The target was the ribosome-associated heat shock protein Hsp15 from Sphingomonas. Its binding site ran across several strands and their adjoining loops, mixing aliphatic side chains and threonines with charged residues.

Target sequence: MAEATMRLDRFLWFARLAKTRTVAQELAATGRLRCDGRLVEKAAAAIRVGNVLTFAAHGRVRTVRVDALPPRRGPAPEARACYTDLTVGTEAPQVANVSQQDPID

Starting binder, a nanobody (VHH): QVQLVETGGGLVQAGGSLRLSCAASGNISSIFLMGWFRQAPGKQRELVAAITSRGVTIYADSVKGRFTISRDNTKGSVYLQMNSLKPEDTAVYYCAALAFVGPRRAEWYWGRGTQVTVSS

The predicted pose of the binder on its target:
């Protein structure tokens, strides 16, 4: 039985993790998002339930576990049911001179 | 700048138990998520269990009720108690940590992996 998948950019848009389709495509395509620790550079990359996504949005690191694949961009409560936010209540340490460059692989 | 070392893998018969340990060293104060991923031959790496610095735990559906993740915040160690093991649990198990490296950036760190083999 094949596991269901969804395009990464569509997931970000439907789950309201990106405000617009353009932002979703940029997050997925610019090398700033990791899926299960692997760098993703294609907006069409397949994601599935259980994947852990890590990305920066609105000046903060977000880490979510995919719990469901949304069929549409619905109301906010429907969107939030599709993931578990693993960064709630965490704060990035204040670090002087820290580089904001791409991850090292 | 985090190093992870796994111990506790091995061969076990179905129905048996194993306990995996992972010790983190380096800049451990920046870690906000630690856990275990596994990869079986011919399959994609998948999350098994993870625990956040605030104590939130998550589990893959396939291991829920059989595996327990725990963390020693003072030592930067994470443990995976694996009970009622099945042949389907056979995989290389990787310790993983996600740590802040700046205000807007986090990095993943991975152990070398430890083999778990469950014979029928």
């Amino acid at each position: 039985m094949a596991e269901a998948t969804m395009r990464l950019d569509r997931f970000l848009w439907f789950a309201r993790l990106a405000k617009t389709r353009t932002v979703a495509q940029e997050l997925a395509a610019t090398g700033r998002l990791r899926c299960d620790g692997r760098l993703v550079e294609k907006a069409a990359a397949a994601i599935r339930v259980g994947n852990v996504l890590t990305f920066a949005a609105h000046g903060r690191v977000r880490t979510v576990r995919v719990d469901a694949l949304p069929p549409r961009r619905g109301p906010a409560p429907e969107a939030r049911a599709c993931y578990t936010d693993l960064t709630v209540g965490t704060e990035a340490p204040q670090v002087a001179n820290v580089s904001q460059q791409d991850p090292i692989d | 700048q985090v190093q992870l070392v796994e111990t506790g893998g091995g061969l076990v018969q179905a129905g048996g138990s194993l306990r995996l340990s992972c010790a983190a060293s380096g800049n451990i104060s920046s870690i906000f998520l630690m856990g275990w991923f596994r990869q079986a031959p011919g399959k994609q790496r998948e999350l098994v269990a993870a625990i956040t610095s605030r104590g939130v735990t998550i589990y893959a559906d396939s291991v829920k009720g059989r595996f327990t993740i725990s963390r020693d915040n003072t030592k930067g160690s994470v443990y995976l108690q694996m009970n009622s093991l099945k042949p389907e649990d056979t995989a290389v198990y990787y310790c993983a940590a996600l740590a802040f490296v700046g205000p807007r950036r986090a990095e993943w760190y991975w152990g070398r992996g430890t083999q778990v083999t469950v014979s029928s």

Residues are numbered sequentially along each chain, without an antibody numbering scheme. All structures were predicted, and effects on binding were computed from them rather than measured.

In the starting model, the binder's CDR1 and CDR2 loops met target Leu86, while CDR3 lay across target Val52, Thr54, Val61 and Thr63. Framework residues touched target Asp36, Arg38 and Arg48. Each round made substitutions in the parent sequence, meaning the best design so far.

Round 1 changed Thr52 to Asn and Val56 to Leu, both in CDR2, and the predicted interface became far weaker. Thr52 had rested against target Leu86, while Val56 had no consistent partner. The variant could not be placed reliably on the target, so no contacts explained the loss, and the parent sequence was retained.

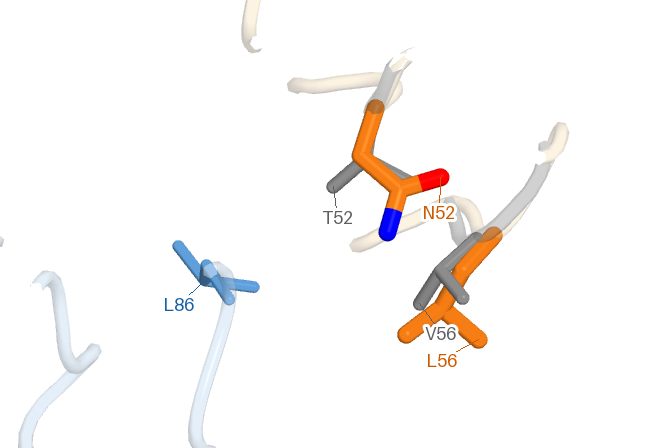
Thr52 to Asn and Val56 to Leu overlaid on the earlier pose, with old side chains in gray, new ones in orange and target Leu86 in blue. Only one of the repeated predictions is pictured each time, with dashes for its possible hydrogen bonds; only those that persist from model to model count as bonds in the text.

In round 2, Ile58 to Val in CDR2 rendered the binder more potent in the prediction. Isoleucine had touched target Arg65 and Leu86; valine, one carbon smaller, kept both and added target Thr84. The shorter side chain probably let this part of the binder settle closer. Val58 was carried forward.

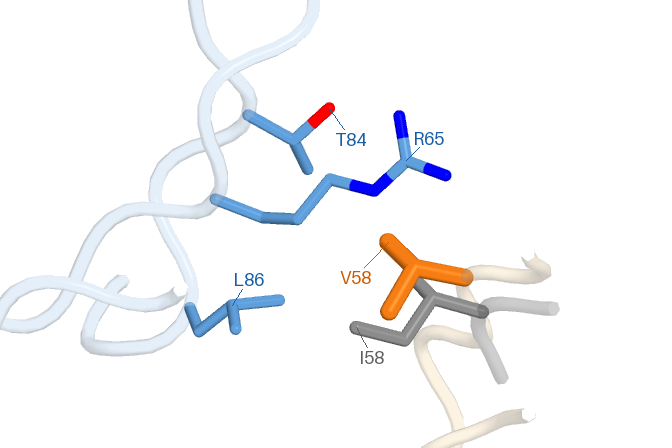
Ile58 to Val beside target Arg65, Thr84 and Leu86.

Round 3 combined Thr52 to Asn and Val56 to Leu with Arg104 to Val in CDR3, which made predicted binding stronger. Where threonine had simply leaned on target Leu86, Asn52 formed a hydrogen bond to its backbone. The longer Leu56 turned glancing contact with target Thr84 and Leu86 into firm hydrophobic contact with Leu86. Val104 lay against target Gly59 as arginine had, but removed a positive charge near target Arg60.

All three substitutions entered the parent sequence. The CDR2 pair had fared badly in round 1, so its effect apparently depended on Val58, Val104 or both.

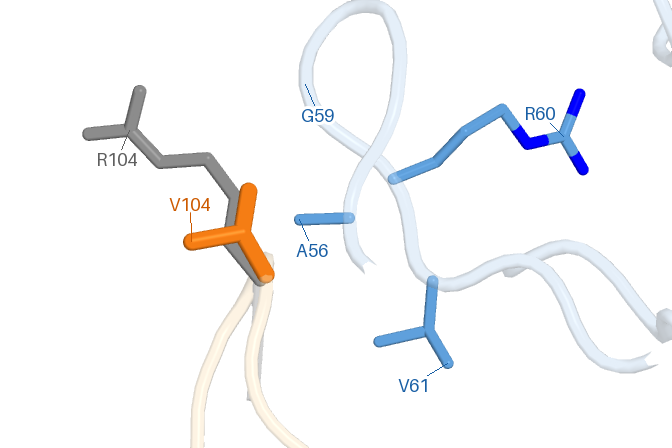
Arg104 to Val beside target Ala56, Gly59, Arg60 and Val61.

In round 4, Val58 to Tyr greatly reduced computed binding and was discarded. Valine had fitted among target Arg65, Thr84 and Leu86, whereas the variant had no dependable binding pose. An aromatic ring was probably too large for that space.

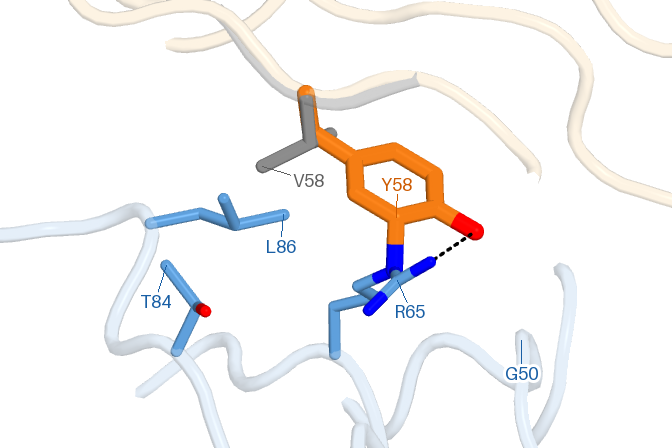
Val58 to Tyr with target Gly50, Arg65, Thr84 and Leu86.

Under Val58 to Ile, in round 5, the modelled interface became weaker. This reversal kept target Arg65 and Leu86 but lost Thr84, mirroring round 2. A single carbon thus appeared to matter even with the neighboring residues changed, and Val58 stayed.

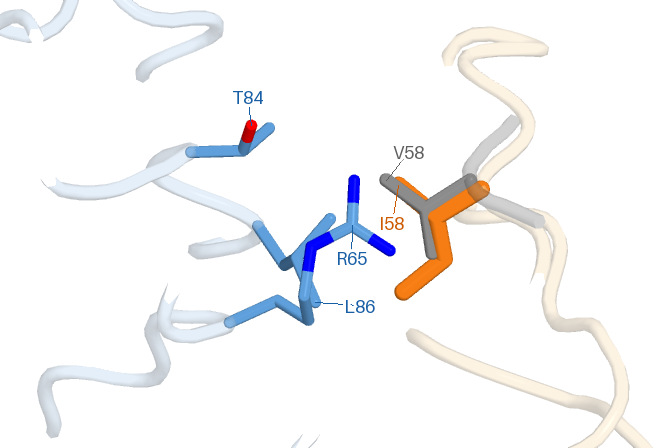
Val58 to Ile beside target Arg65, Thr84 and Leu86.

Round 6 introduced Asn52 to Tyr, Val58 to Phe and Tyr59 to Asp in CDR2, and was predicted to leave the binder far less potent. In the parent sequence, Asn52 bonded to the backbone of target Leu86, Val58 sat against that leucine, and the backbone of Tyr59 bonded to target Arg65. No trustworthy complex emerged, and the set was dropped. A ring at position 58 was a plausible cause, given round 4, but the effects could not be separated.

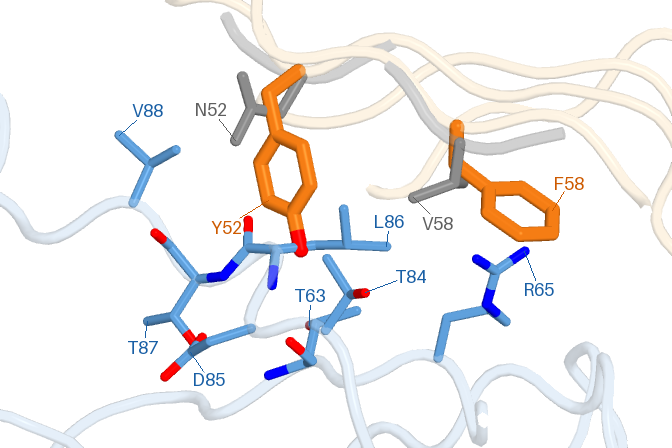
Asn52 to Tyr and Val58 to Phe overlaid on the earlier pose, near target Arg65, Thr84, Leu86 and Val88.

In round 7, Phe100 to Gly in CDR3 made predicted binding weaker. The ring had covered target Val61, while glycine, which lacks a side chain, made no lasting contact. Lost hydrophobic burial was the likely cost, perhaps along with a more flexible loop, and glycine was not adopted.

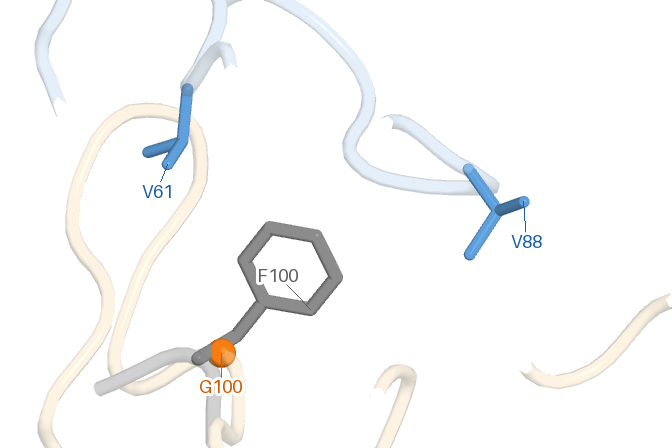
Phe100 to Gly near target Val61 and Val88.

Round 8 paired Leu33 to Gln in CDR1 with Val104 to Ile, which reduced modelled binding. Leu33 had pressed on target Leu86, but glutamine only grazed it and target Val52 and Thr63. Ile104 kept the contact with target Gly59. Elsewhere, binder Phe32 gained target Val88, while binder Arg45 and Leu98 lost target Arg38 and Thr63, respectively. A polar amide in a largely nonpolar patch seemed the likelier problem, and neither substitution was kept.

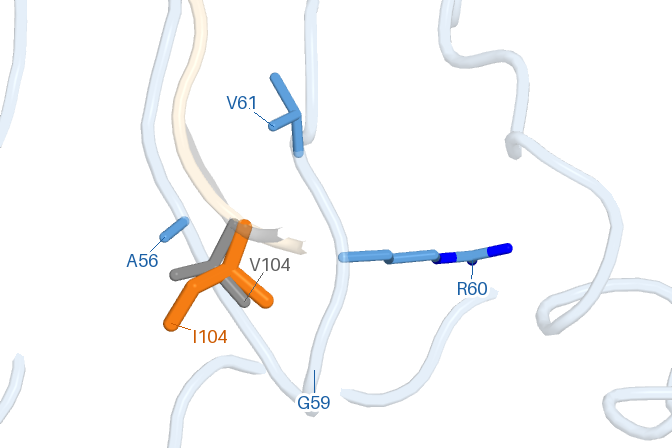
Val104 to Ile beside target Ala56, Gly59, Arg60 and Val61.

With Ser53 to Lys and Arg54 to Thr in CDR2, round 9 left the predicted interface neither clearly stronger nor weaker. Serine had lacked a stable partner, and lysine only brushed target Thr90. Position 54 exchanged a faint touch on target Val88 for contact with Gly89, while binder Arg45 lost target Arg38. The two positions seemed peripheral, and the parent sequence stood.

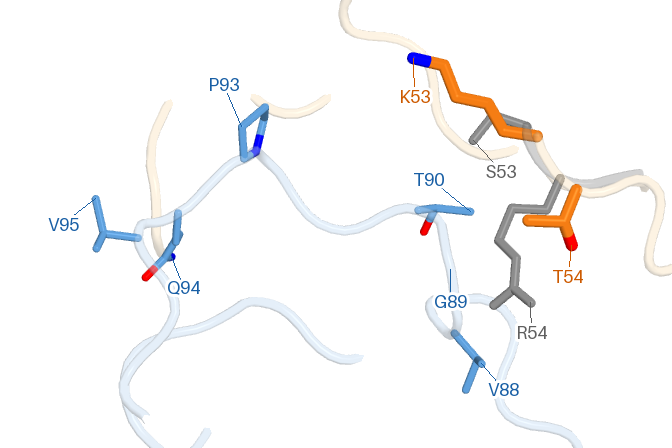
Ser53 to Lys and Arg54 to Thr near target Val88, Gly89 and Thr90.

In round 10, Phe32 to Tyr in CDR1 and Asn52 to Glu were expected to render the binder less potent. Phe32 had skimmed target Val61 and Thr63, and tyrosine formed a hydrogen bond to Thr63. Glu52, however, lost the bond to the backbone of target Leu86 and hardly reached Leu86 or Val88. Unlike asparagine, a charged glutamate side chain cannot donate a hydrogen bond, which may explain the decline. New contacts from binder Leu47 to target Arg65, and from binder Trp108 to target Asp36 and Thr54, did not compensate, and the pair was rejected.

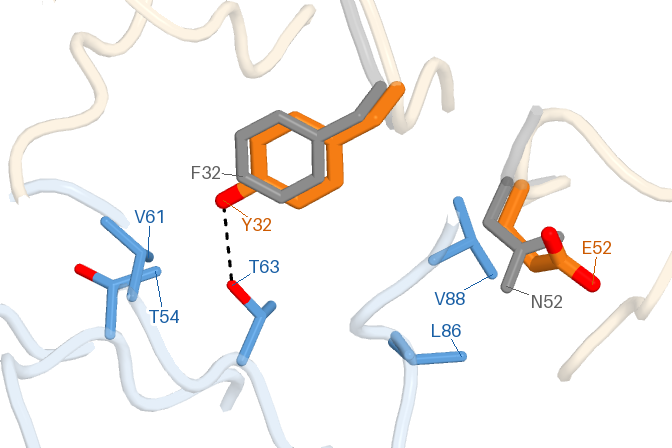
Phe32 to Tyr and Asn52 to Glu with target Val61, Thr63, Leu86 and Val88.

Round 11, Thr57 to Leu with Val58 to Ile in CDR2, made computed binding weaker. Neither residue at position 57 engaged the target consistently, and Ile58 again gave up target Thr84. Isoleucine alone had been unfavorable in round 5, so it could have accounted for this result. Both substitutions were set aside.

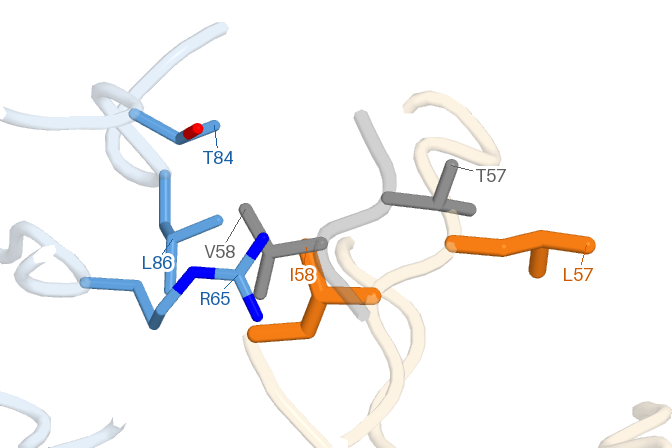
Thr57 to Leu and Val58 to Ile near target Arg65, Thr84 and Leu86.

In round 12, Pro103 to His in CDR3 did not appreciably alter predicted binding. Proline had lightly touched target Gly59 and Arg60, and histidine grazed only Gly59. With so little contact, the side chain probably mattered little, and Pro103 remained.

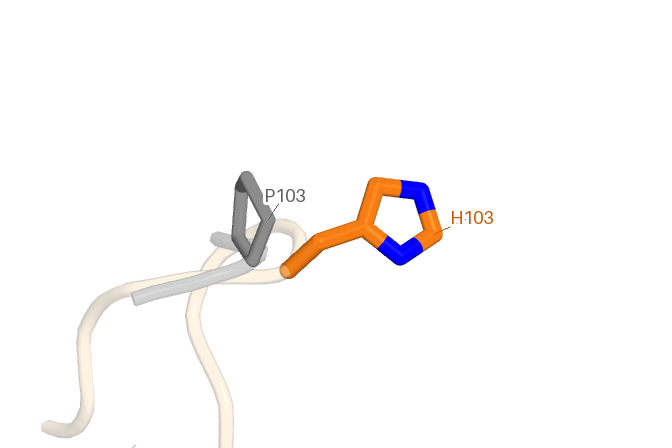
Pro103 to His, with no target residue near enough to be drawn.

Under Arg54 to Ile, Leu56 to Asn and Arg105 to Trp, in round 13, the modelled interface stayed about as strong. Position 54 still only brushed target Val88, as CDR3 position 105 did target Val61. Asn56 replaced leucine's firm contact on target Leu86 with light touches on Asp85 and Leu86, and the shifts seen elsewhere in round 8 recurred. Leucine at position 56 therefore seemed dispensable in this combination, but the parent sequence was unchanged.

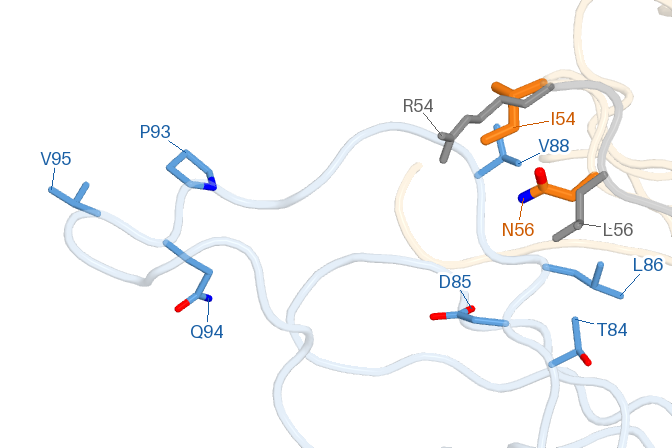
Arg54 to Ile and Leu56 to Asn near target Thr84, Asp85, Leu86 and Val88.

Round 14 brought Phe32 to Tyr, Arg54 to Tyr and Val104 to Ile, leaving the binder about equally potent in the prediction. Tyr32 replaced phenylalanine's faint contacts with a hydrogen bond to target Thr63 and contact with Thr90. Position 54 shifted from the edge of target Val88 onto Gly89, Ile104 stayed on target Gly59, and binder Arg45 lost target Arg38. Nothing was carried forward, but the tolerance of Tyr32 and Ile104 here pointed to Glu52 and Gln33 as the liabilities in rounds 10 and 8.

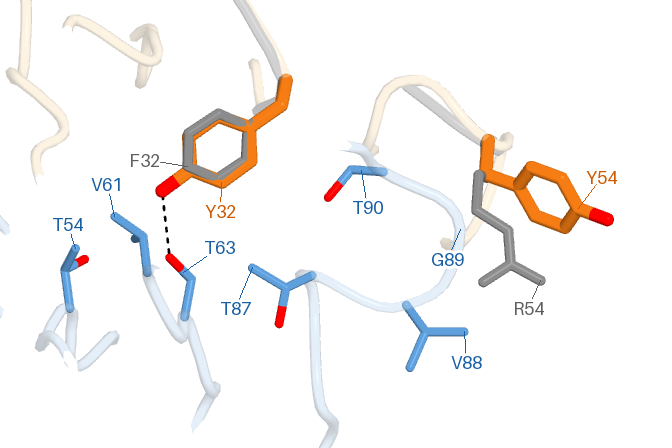
Phe32 to Tyr and Arg54 to Tyr with target Thr63, Val88, Gly89 and Thr90.

In round 15, Phe32 to Thr and Phe100 to Leu made predicted binding stronger. Thr32 settled against target Val88, where the ring had only skimmed Val61 and Thr63. Leu100 preserved the contact with target Val61 that glycine had lost, and binder Arg45 no longer lay against target Arg38. The smaller side chains may have fitted this surface more closely, though neither was tested alone. Both joined the parent sequence.

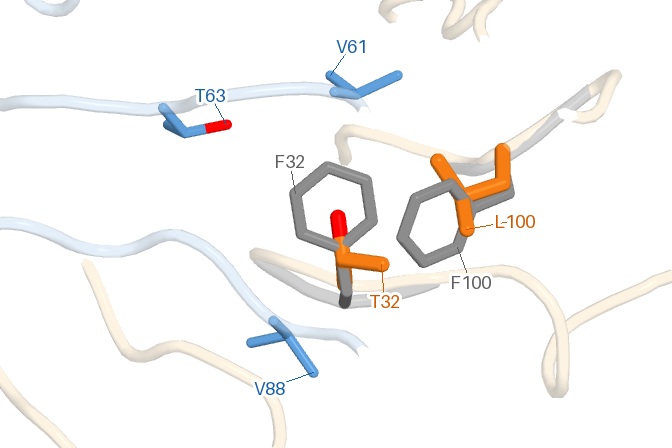
Phe32 to Thr and Phe100 to Leu beside target Val61, Thr63 and Val88.

In round 16, Leu33 to Ile in CDR1 and Trp108 to Thr in CDR3 reduced computed binding. Ile33 kept target Leu86 and added Thr63. Tryptophan had spanned target Gly37 and Val52, whereas threonine reached only Gly37. Losing the broad indole surface was the more likely cause, although the pairing left this unproven, and neither substitution was retained.

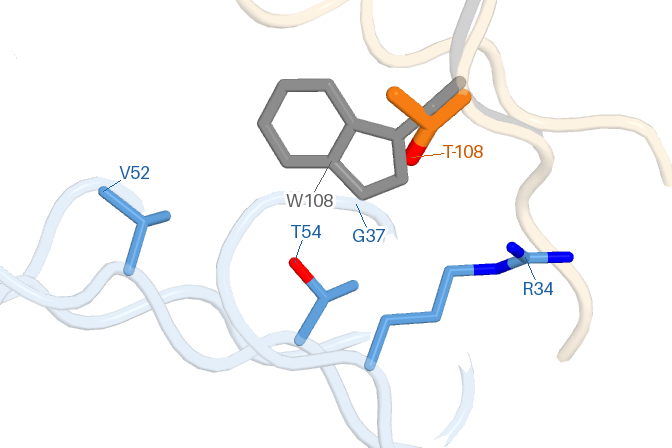
Trp108 to Thr near target Arg34, Gly37, Val52 and Thr54.

The best design overall came from round 15 and carried Phe32 to Thr, Thr52 to Asn, Val56 to Leu, Ile58 to Val, Phe100 to Leu and Arg104 to Val. Its interface was modelled with confidence, and its predicted binding was far better than that of the starting nanobody.

Final sequence: QVQLVETGGGLVQAGGSLRLSCAASGNISSITLMGWFRQAPGKQRELVAAINSRGLTVYADSVKGRFTISRDNTKGSVYLQMNSLKPEDTAVYYCAALALVGPVRAEWYWGRGTQVTVSS

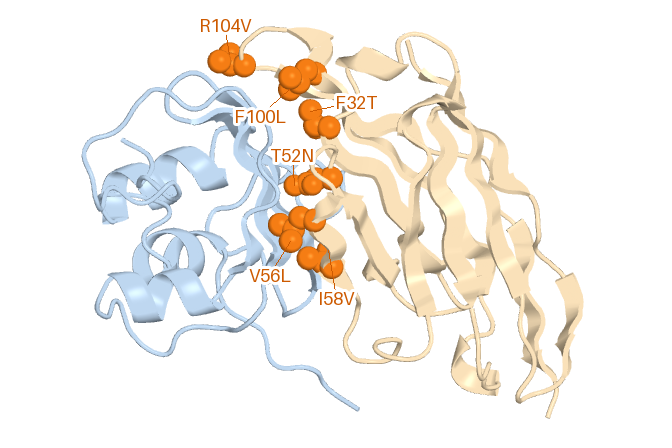
The whole final complex, with the target in pale blue, the binder in pale orange and side chains that differ from the start as orange spheres.

Taken together, the predictions favored a binder that surrounded target Leu86. That meant a nonpolar side chain such as leucine at binder position 33, asparagine at 52 to bond with the target backbone, and a compact valine at 58 against target Arg65, Thr84 and Leu86. Binder Leu56 added contact but appeared replaceable. Beyond this cluster, the favored design set Thr32 on target Val88, a hydrophobic Leu100 on target Val61, an uncharged aliphatic residue at 104 on target Gly59, and the broad Trp108 across target Gly37 and Val52. It also had hydrogen bonds from binder Gln44, Arg45 and Tyr59 to target Arg48, Asp36 and Arg65, respectively, though their importance was never isolated.

Binder positions 53, 54, 103 and 105 tolerated the substitutions tried. The predictions most directly disfavored side chains larger than valine at 58 and removal of the side chain at 100. Less certainly, because they came paired with other substitutions, they also argued against a polar residue at 33, an acidic one at 52 and a small one at 108.